The target, a PEP-utilising enzyme mobile domain-containing protein: MTERKILSGIAASQGTTQGRARILNSGDDTKNFSNGDILVAVLTDPTMVGAMIKTAAIITDIGGITSHPAILSREMGIPCVVNTKDATAIIKNGDLIKVDGTKGEVYVLD

The starting design, an 89-residue minibinder: SRRAREVIRALRIISRAWADDPEMSRVTREFLRHGVRMARHDARLAQRWLDRFVDALSRNDRREARRLAEEAGRAAEEAARTGRGGDDQ

In silico complex, binder last:
């Protein structure tokens, strides 16, 4: 298995995990979000609660270390990388990714 | 129990996700109180109510979310009267 770094951002919550990426927009159906999937969004919002309770990590395009995804992820004890600029444009649904919330980096695994 | 801890964790996430909406903050806090009580006595019941509440929130169905929060009190009392599944001794 090889890993390639595809994104950098702000290290908002420490830790490292891997899982299948799921790109969510506001109001999207979260029924198909599985435990251990990784939530990828422009910014999180309350309609994503079904994914938030299952997600292994959070990646966002915008936001800072005091943004809601950053605060929530620290309370949940999961890795979070915010302010990646274009994670939702680069990552595809179903990609196997590694999230390094300690370094603020995201990798694709093949 | 592990199920009870997972339900309580989910309830706390829900209450934080709506912190900036006064109506929904009130609704989610009400549901949280009853859901924690439910989970302590009957974790499977608490999971079923959590799933219904999450579904309502994900659809932005405020009326259903309010209804579930109001009715959760009776479910929590029923769990306390009959269930001992979450009661660790």

The site on the target is a largely hydrophobic patch formed by helical residues Val49, Met52, Ile53, Leu72 and Met76 and by Pro46 in a loop, accompanied by the polar Thr30, Lys31, Thr47, His68 and Glu75. The starting binder meets it with Ala10, Ile13, Arg16 and Trp18 from helix 1 and Val54 and Leu57 from helix 3.

All structures and binding effects here are model predictions, so experiments might show something different. Each mutant is made from, and compared with, the best design so far, called the parent.

What does tyrosine in place of Arg9 do in the binder's helix 1? It is predicted to improve binding greatly, and this mutant becomes the parent. Local contacts do not explain the gain, since both side chains only graze the target's Ile53 and Met76, though an aromatic ring may suit these nonpolar neighbours better than a charge. Elsewhere, binder Asp55 gains a salt bridge with target Lys31, while binder Val54 loses its contact with Ile53.

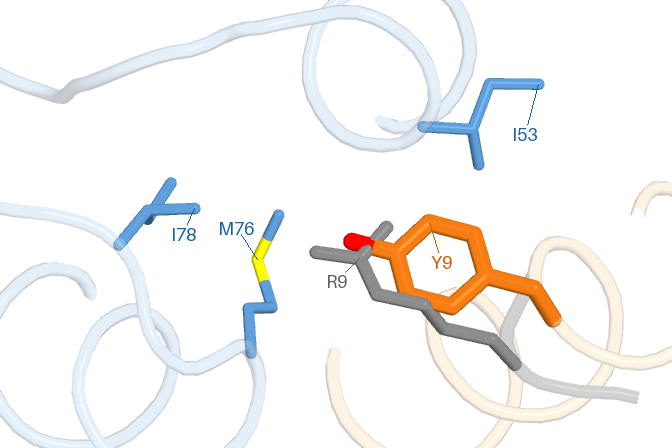
Tyrosine (orange) in place of binder Arg9 (gray), with target Ile53, Met76 and Ile78 in blue. The close-ups each come from a single predicted structure, whose polar contacts are dashed; the text counts only contacts that most of the models share.

How does the binder fare with alanine in place of Arg16, also in helix 1? The mutant scores below the parent. Arginine lies against the target's Glu75, whereas alanine hardly reaches Glu75 or Leu72. A long, positively charged side chain probably suits this acidic part of the site better than a methyl group.

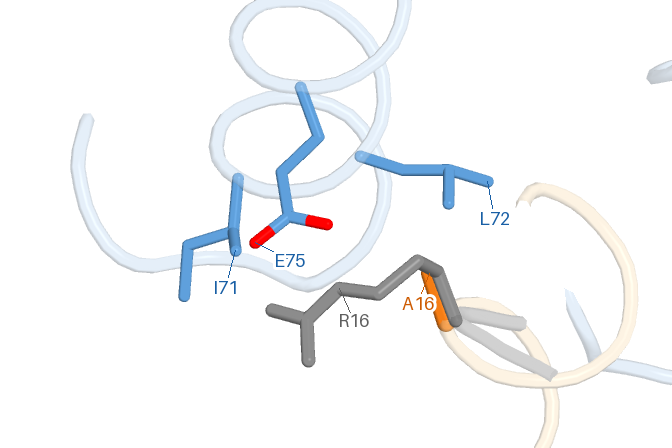
Alanine in place of binder Arg16, with target Ile71, Leu72 and Glu75.

What follows from isoleucine in place of Ala10 in helix 1, together with histidine in place of Leu57 in helix 3? The pair is predicted to impair binding severely. In the parent, Ala10 rests on target Ile53 and Leu57 on target Val49, but the mutant cannot be placed reliably on the target. Crowding at position 10 or added polarity at 57 could each be responsible.

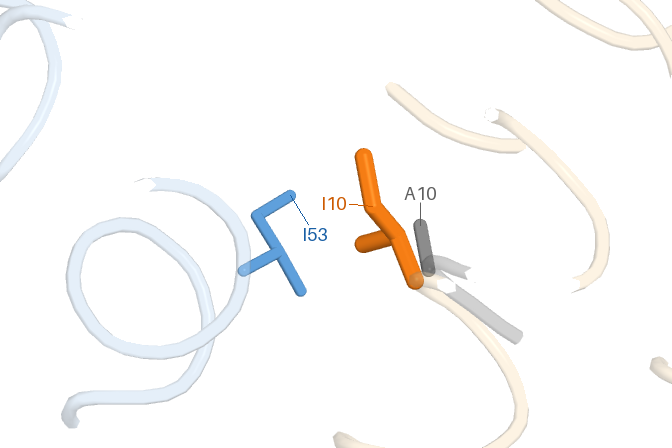
Isoleucine in place of binder Ala10, laid onto the parent's pose beside target Ile53.

What about two swaps in helix 1, tryptophan in place of Arg16 and leucine in place of Trp18? This mutant scores far below the parent, and its bound position is uncertain. The parent's Arg16 touches target Glu75, while Trp18 lies against target Pro46 and Thr47 and hydrogen-bonds to the Pro46 backbone. The swaps remove a positive charge at one position and a hydrogen-bonding ring at the other, and their effects cannot be separated.

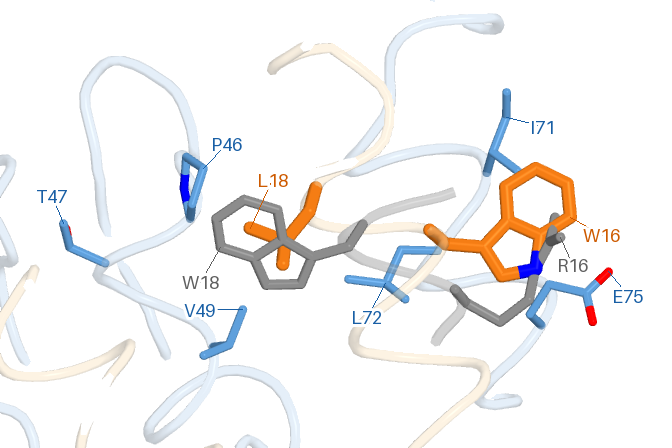
Tryptophan in place of binder Arg16 and leucine in place of Trp18, with target Pro46, Thr47, Val49, Ile71, Leu72 and Glu75.

How does methionine in place of Ile14 affect the design? A large loss of binding is predicted. From helix 1, the isoleucine presses against target Val49, and with methionine no dependable complex emerges. Both residues are hydrophobic, so the compact, branched shape of isoleucine probably matters here.

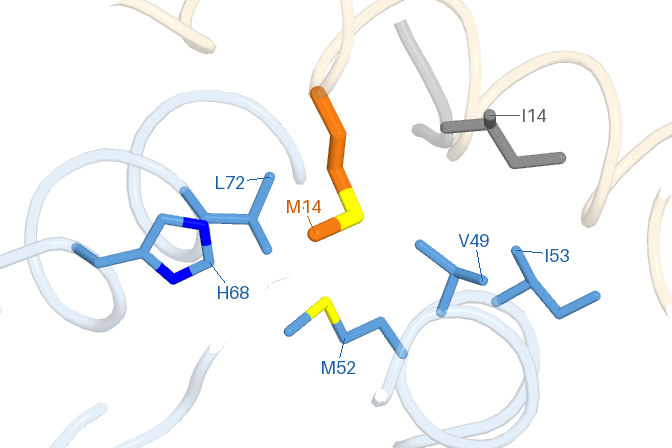
Methionine in place of binder Ile14, overlaid on the parent's pose with target Val49, Met52, Ile53, His68 and Leu72.

What happens with methionine in place of the binder's Trp18? The result scores far below the parent. Methionine still touches target Pro46 and reaches Val49, but gives up the Thr47 contact and the hydrogen bond to the Pro46 backbone. A new hydrogen bond from binder Ser58 to target Thr30 does not make up the difference. Tryptophan's broad ring and NH donor seem to offer what a flexible hydrophobic chain cannot.

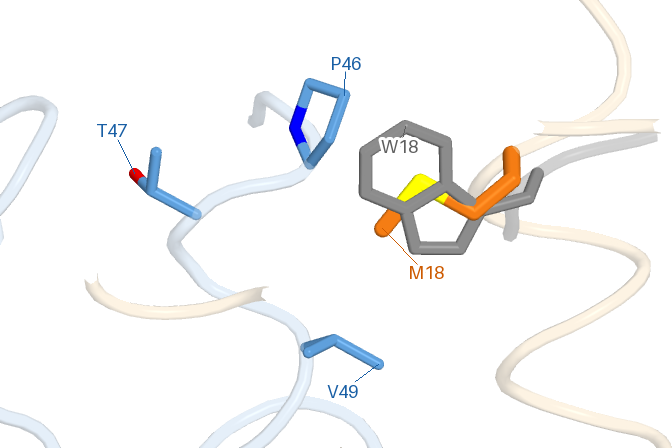
Methionine in place of binder Trp18, with target Pro46, Thr47 and Val49.

And proline in place of the binder's Arg16? This swap is predicted to impair binding heavily. Where the parent sets arginine against target Glu75, the mutant has no trustworthy bound arrangement. Proline lacks a backbone NH for helical hydrogen bonding, so it may distort helix 1 as well as remove the charge, which would fit a larger loss than with alanine.

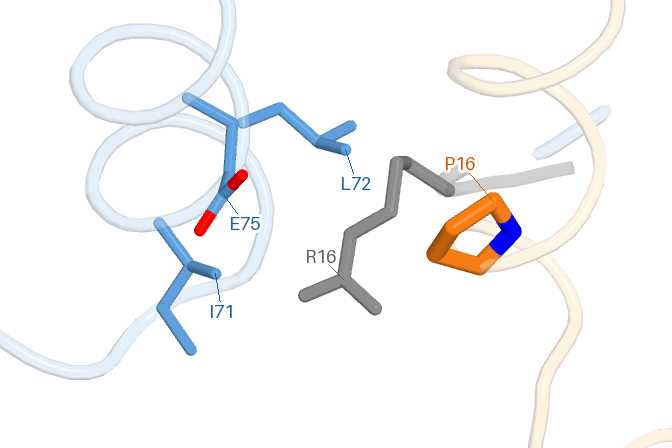
Proline in place of binder Arg16, near target Ile71, Leu72 and Glu75.

How do methionine in place of Tyr9 and leucine in place of Trp18 work out in helix 1? Together they score far below the parent. Position 9 loses its light touch on target Ile53 and Met76. Leu18 keeps contact with target Pro46, but neither the hydrogen bond nor the Thr47 contact. Binder Asn60 also leaves Thr47, while binder Ser58 gains a hydrogen bond to target Thr30. The loss fits a need for Trp18, though either swap may contribute.

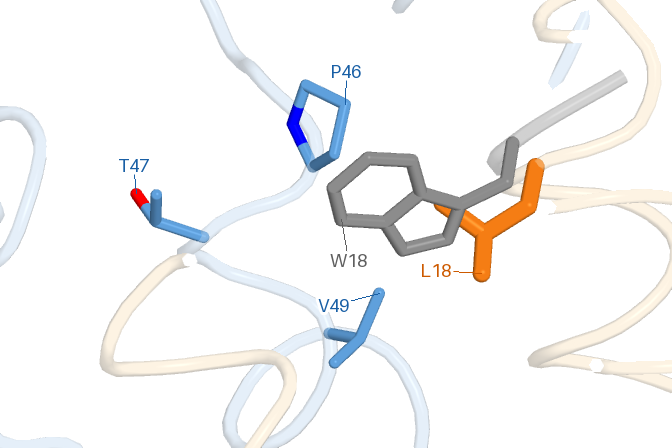
Leucine in place of binder Trp18, with target Pro46, Thr47 and Val49.

In helix 3, what comes of proline in place of Ala43 and glutamate in place of Asp55? The mutant scores above the parent, and both swaps are carried forward. Position 43 has no stable contact with the target before or after, and Glu55 keeps the salt bridge that aspartate makes with target Lys31. The longer acid might reach the lysine more comfortably, or proline might influence the binder's fold, but the contacts do not single out either swap.

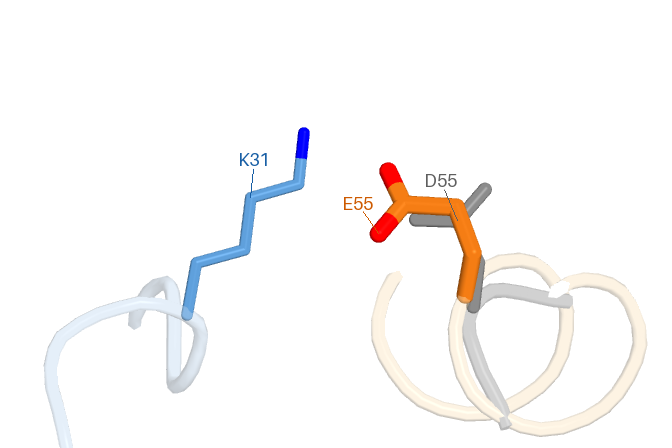
Glutamate in place of binder Asp55, with target Lys31.

What is the effect of leucine in place of Glu64 in helix 4? Predicted binding is essentially unchanged, and the parent stays. Neither side chain makes a lasting contact with the target, which probably explains why trading a charge for a hydrocarbon matters so little.

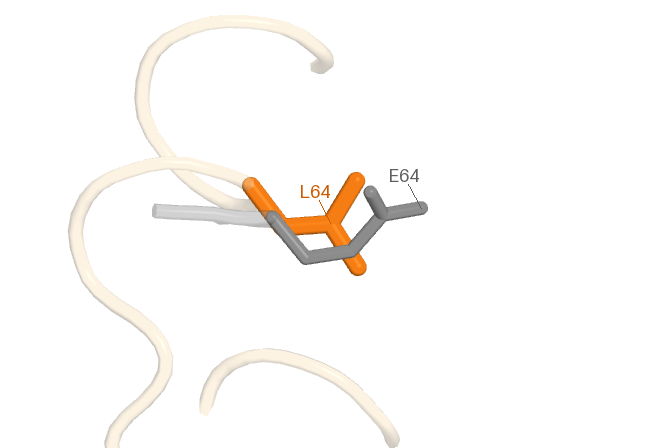
Leucine in place of binder Glu64, with no target residue near enough to draw.

Where does asparagine in place of Glu55 leave the binder? It scores far below the parent. The neutral amide cannot form the salt bridge to target Lys31 and finds no other steady partner on the target. Binder Ile13 also loses contact with target Met52, although binder Ser58 gains a hydrogen bond to target Thr30. Since aspartate and glutamate both make the bridge, negative charge appears to be the key property at position 55.

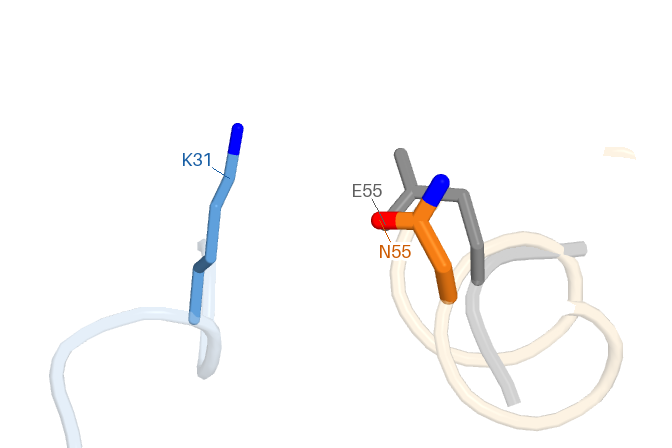
Asparagine in place of binder Glu55, with target Lys31.

What if helix 1 carries arginine in place of Tyr9 and leucine in place of Ala17? The combination is predicted to impair binding. Arg9 brushes target Ile53 and Met76, as tyrosine does, and also Ile78. Leu17 settles against target Val49, Met52 and Leu72, but Ala17's backbone hydrogen bond to target His68 is gone. Binder Trp18 loses its hydrogen bond to target Pro46, and both Trp18 and Asn60 come off target Thr47. Leucine may be displacing its neighbours, but the mutant also undoes the favorable tyrosine swap, so leucine's own effect is unclear.

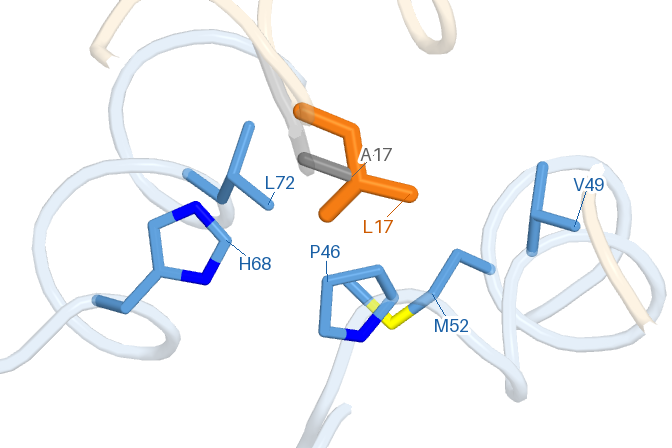
Leucine in place of binder Ala17, with target Pro46, Val49, Met52, His68 and Leu72.

How does glutamine in place of Arg52, in the binder's helix 3, compare? It scores about level with the parent and is not kept. Neither residue engages the target consistently, so this positive charge seems dispensable to the interface.

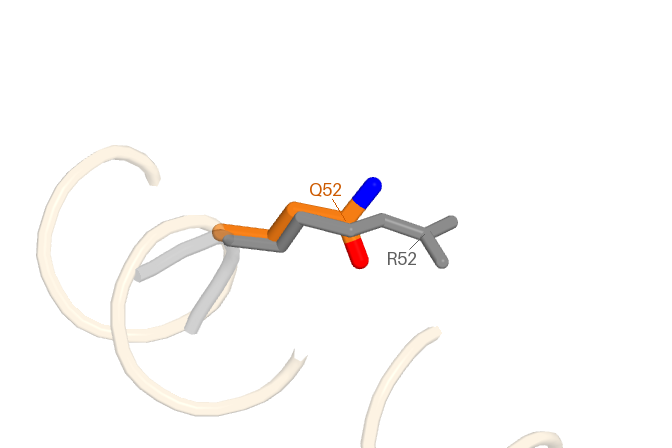
Glutamine in place of binder Arg52, with no target residue within drawing range.

What do arginine in place of Leu32 in helix 2 and alanine in place of Arg63 in helix 4 do together? They leave predicted binding much as it is, and the parent is retained. Both positions lack steady target contacts before and after, consistent with the neutral result.

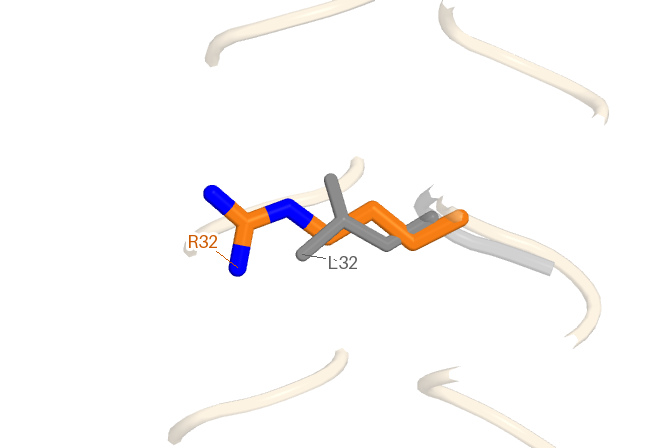
Arginine in place of binder Leu32, with no target residue close enough to show.

What about isoleucine in place of Leu57 in helix 3? The swap is predicted to impair binding sharply. Leucine sits against target Val49, whereas the mutant yields no reliable placement. The two residues are isomers, which points to shape: isoleucine branches nearer the backbone and may fit less well against Val49 or within its own helix.

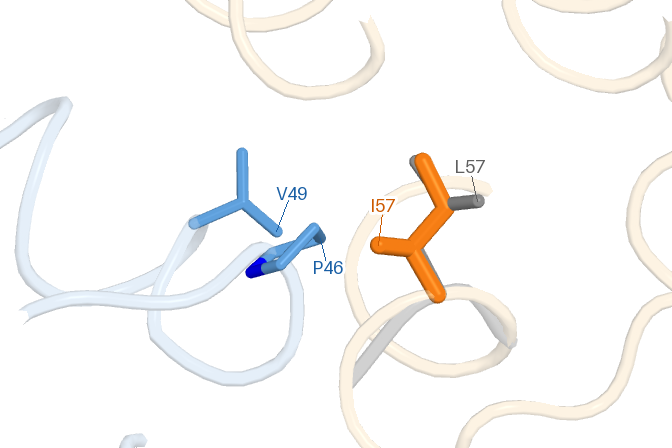
Isoleucine in place of binder Leu57, with target Pro46 and Val49.

How does the design respond to asparagine in place of both Ala10 and Ser15 in helix 1? This mutant scores far below the parent. Asn10 touches target Ile53 as alanine does, and position 15 has no regular target partner in either form. Binder Tyr9 gains a hydrogen bond to the backbone of target Met76, while binder Ile13 loses target Met52. A larger, polar group against Ile53 is a plausible cause, though neither swap is tested alone.

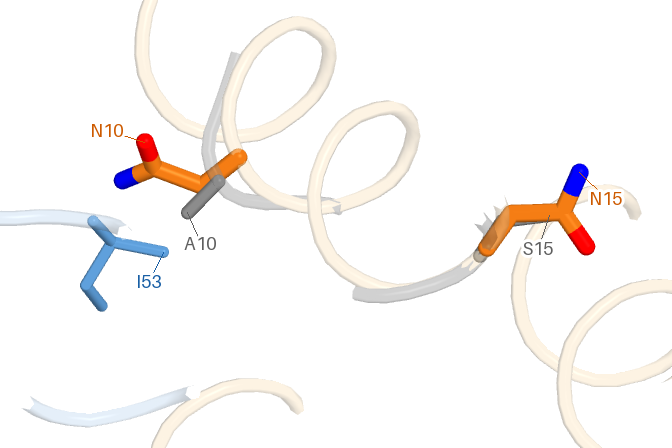
Asparagine in place of binder Ala10 and Ser15, with target Ile53.

What does tryptophan in place of the binder's Tyr9 bring? It scores about the same as the parent, so tyrosine stays. The larger ring makes fuller contact with target Ile53 and Met76, which tyrosine only skims, but binder Ile13 loses its contact with target Met52. The gain and the loss may cancel.

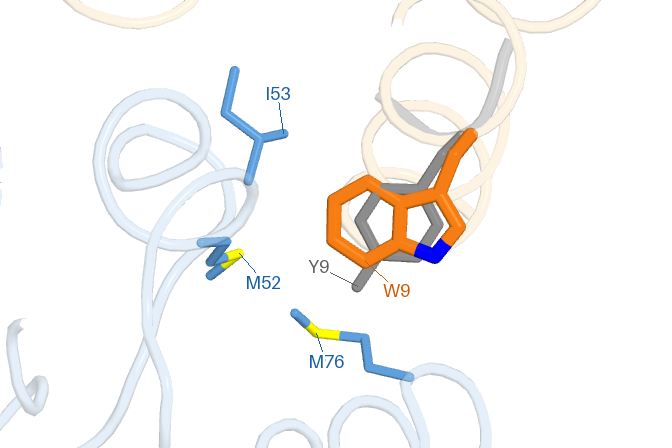
Tryptophan in place of binder Tyr9, with target Met52, Ile53 and Met76.

And tryptophan in place of the neighbouring Ala10? It is predicted to impair binding greatly. Alanine fits against target Ile53, while the mutant cannot be positioned with any certainty. There is probably little room here, an inference consistent with the poor showing of the double mutants carrying isoleucine or asparagine at this position.

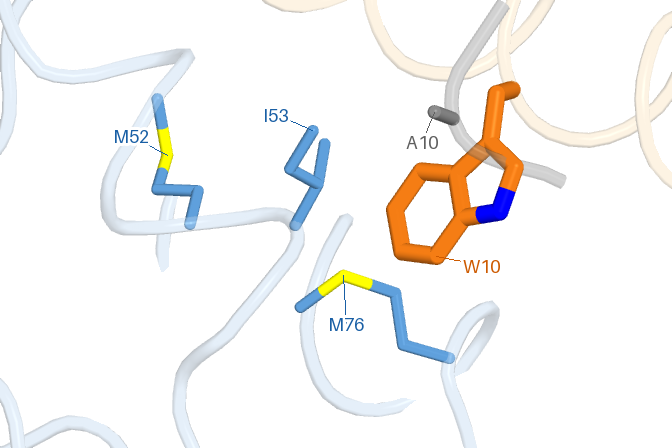
Tryptophan in place of binder Ala10, with target Met52, Ile53 and Met76.

The best design overall carries tyrosine in place of Arg9, proline in place of Ala43 and glutamate in place of Asp55. It scores far above the starting design, and its interface is predicted with confidence.

Its sequence: SRRAREVIYALRIISRAWADDPEMSRVTREFLRHGVRMARHDPRLAQRWLDRFVEALSRNDRREARRLAEEAGRAAEEAARTGRGGDDQ

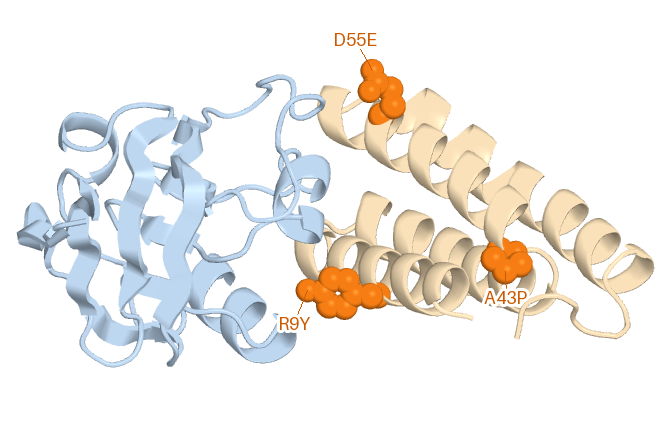
The whole final complex, with the target in pale blue, the binder in pale orange and the side chains that differ from the start as orange spheres.

Against this target, the predictions favor a closely fitted hydrophobic face. On the binder, that means a small Ala10 against Ile53, Ile13 across Met52, Ile53 and Met76, and Ile14 and Leu57 against Val49. Position 9 does best with an aromatic residue, and tyrosine and tryptophan serve about equally.

They also favor specific polar partners: binder Trp18 to cover target Pro46 and Thr47 and hydrogen-bond to the Pro46 backbone, an acid at position 55 for target Lys31, and Arg16, which forms a salt bridge with target Glu75 in the final design. Binder Ala17 adds a backbone hydrogen bond to target His68, and the binder's loop residue Asn60 touches Thr47, although these two, like Ile13, are never swapped alone.

The swaps tried at binder positions 32, 52, 63 and 64 make little predicted difference. The changes to avoid are bulk at position 10, alanine or especially proline at 16, a nonaromatic replacement for Trp18, and loss of the charge at 55. At positions 14 and 57, even the seemingly conservative methionine and isoleucine swaps are predicted to weaken binding greatly, suggesting that side-chain shape counts there as well as hydrophobicity.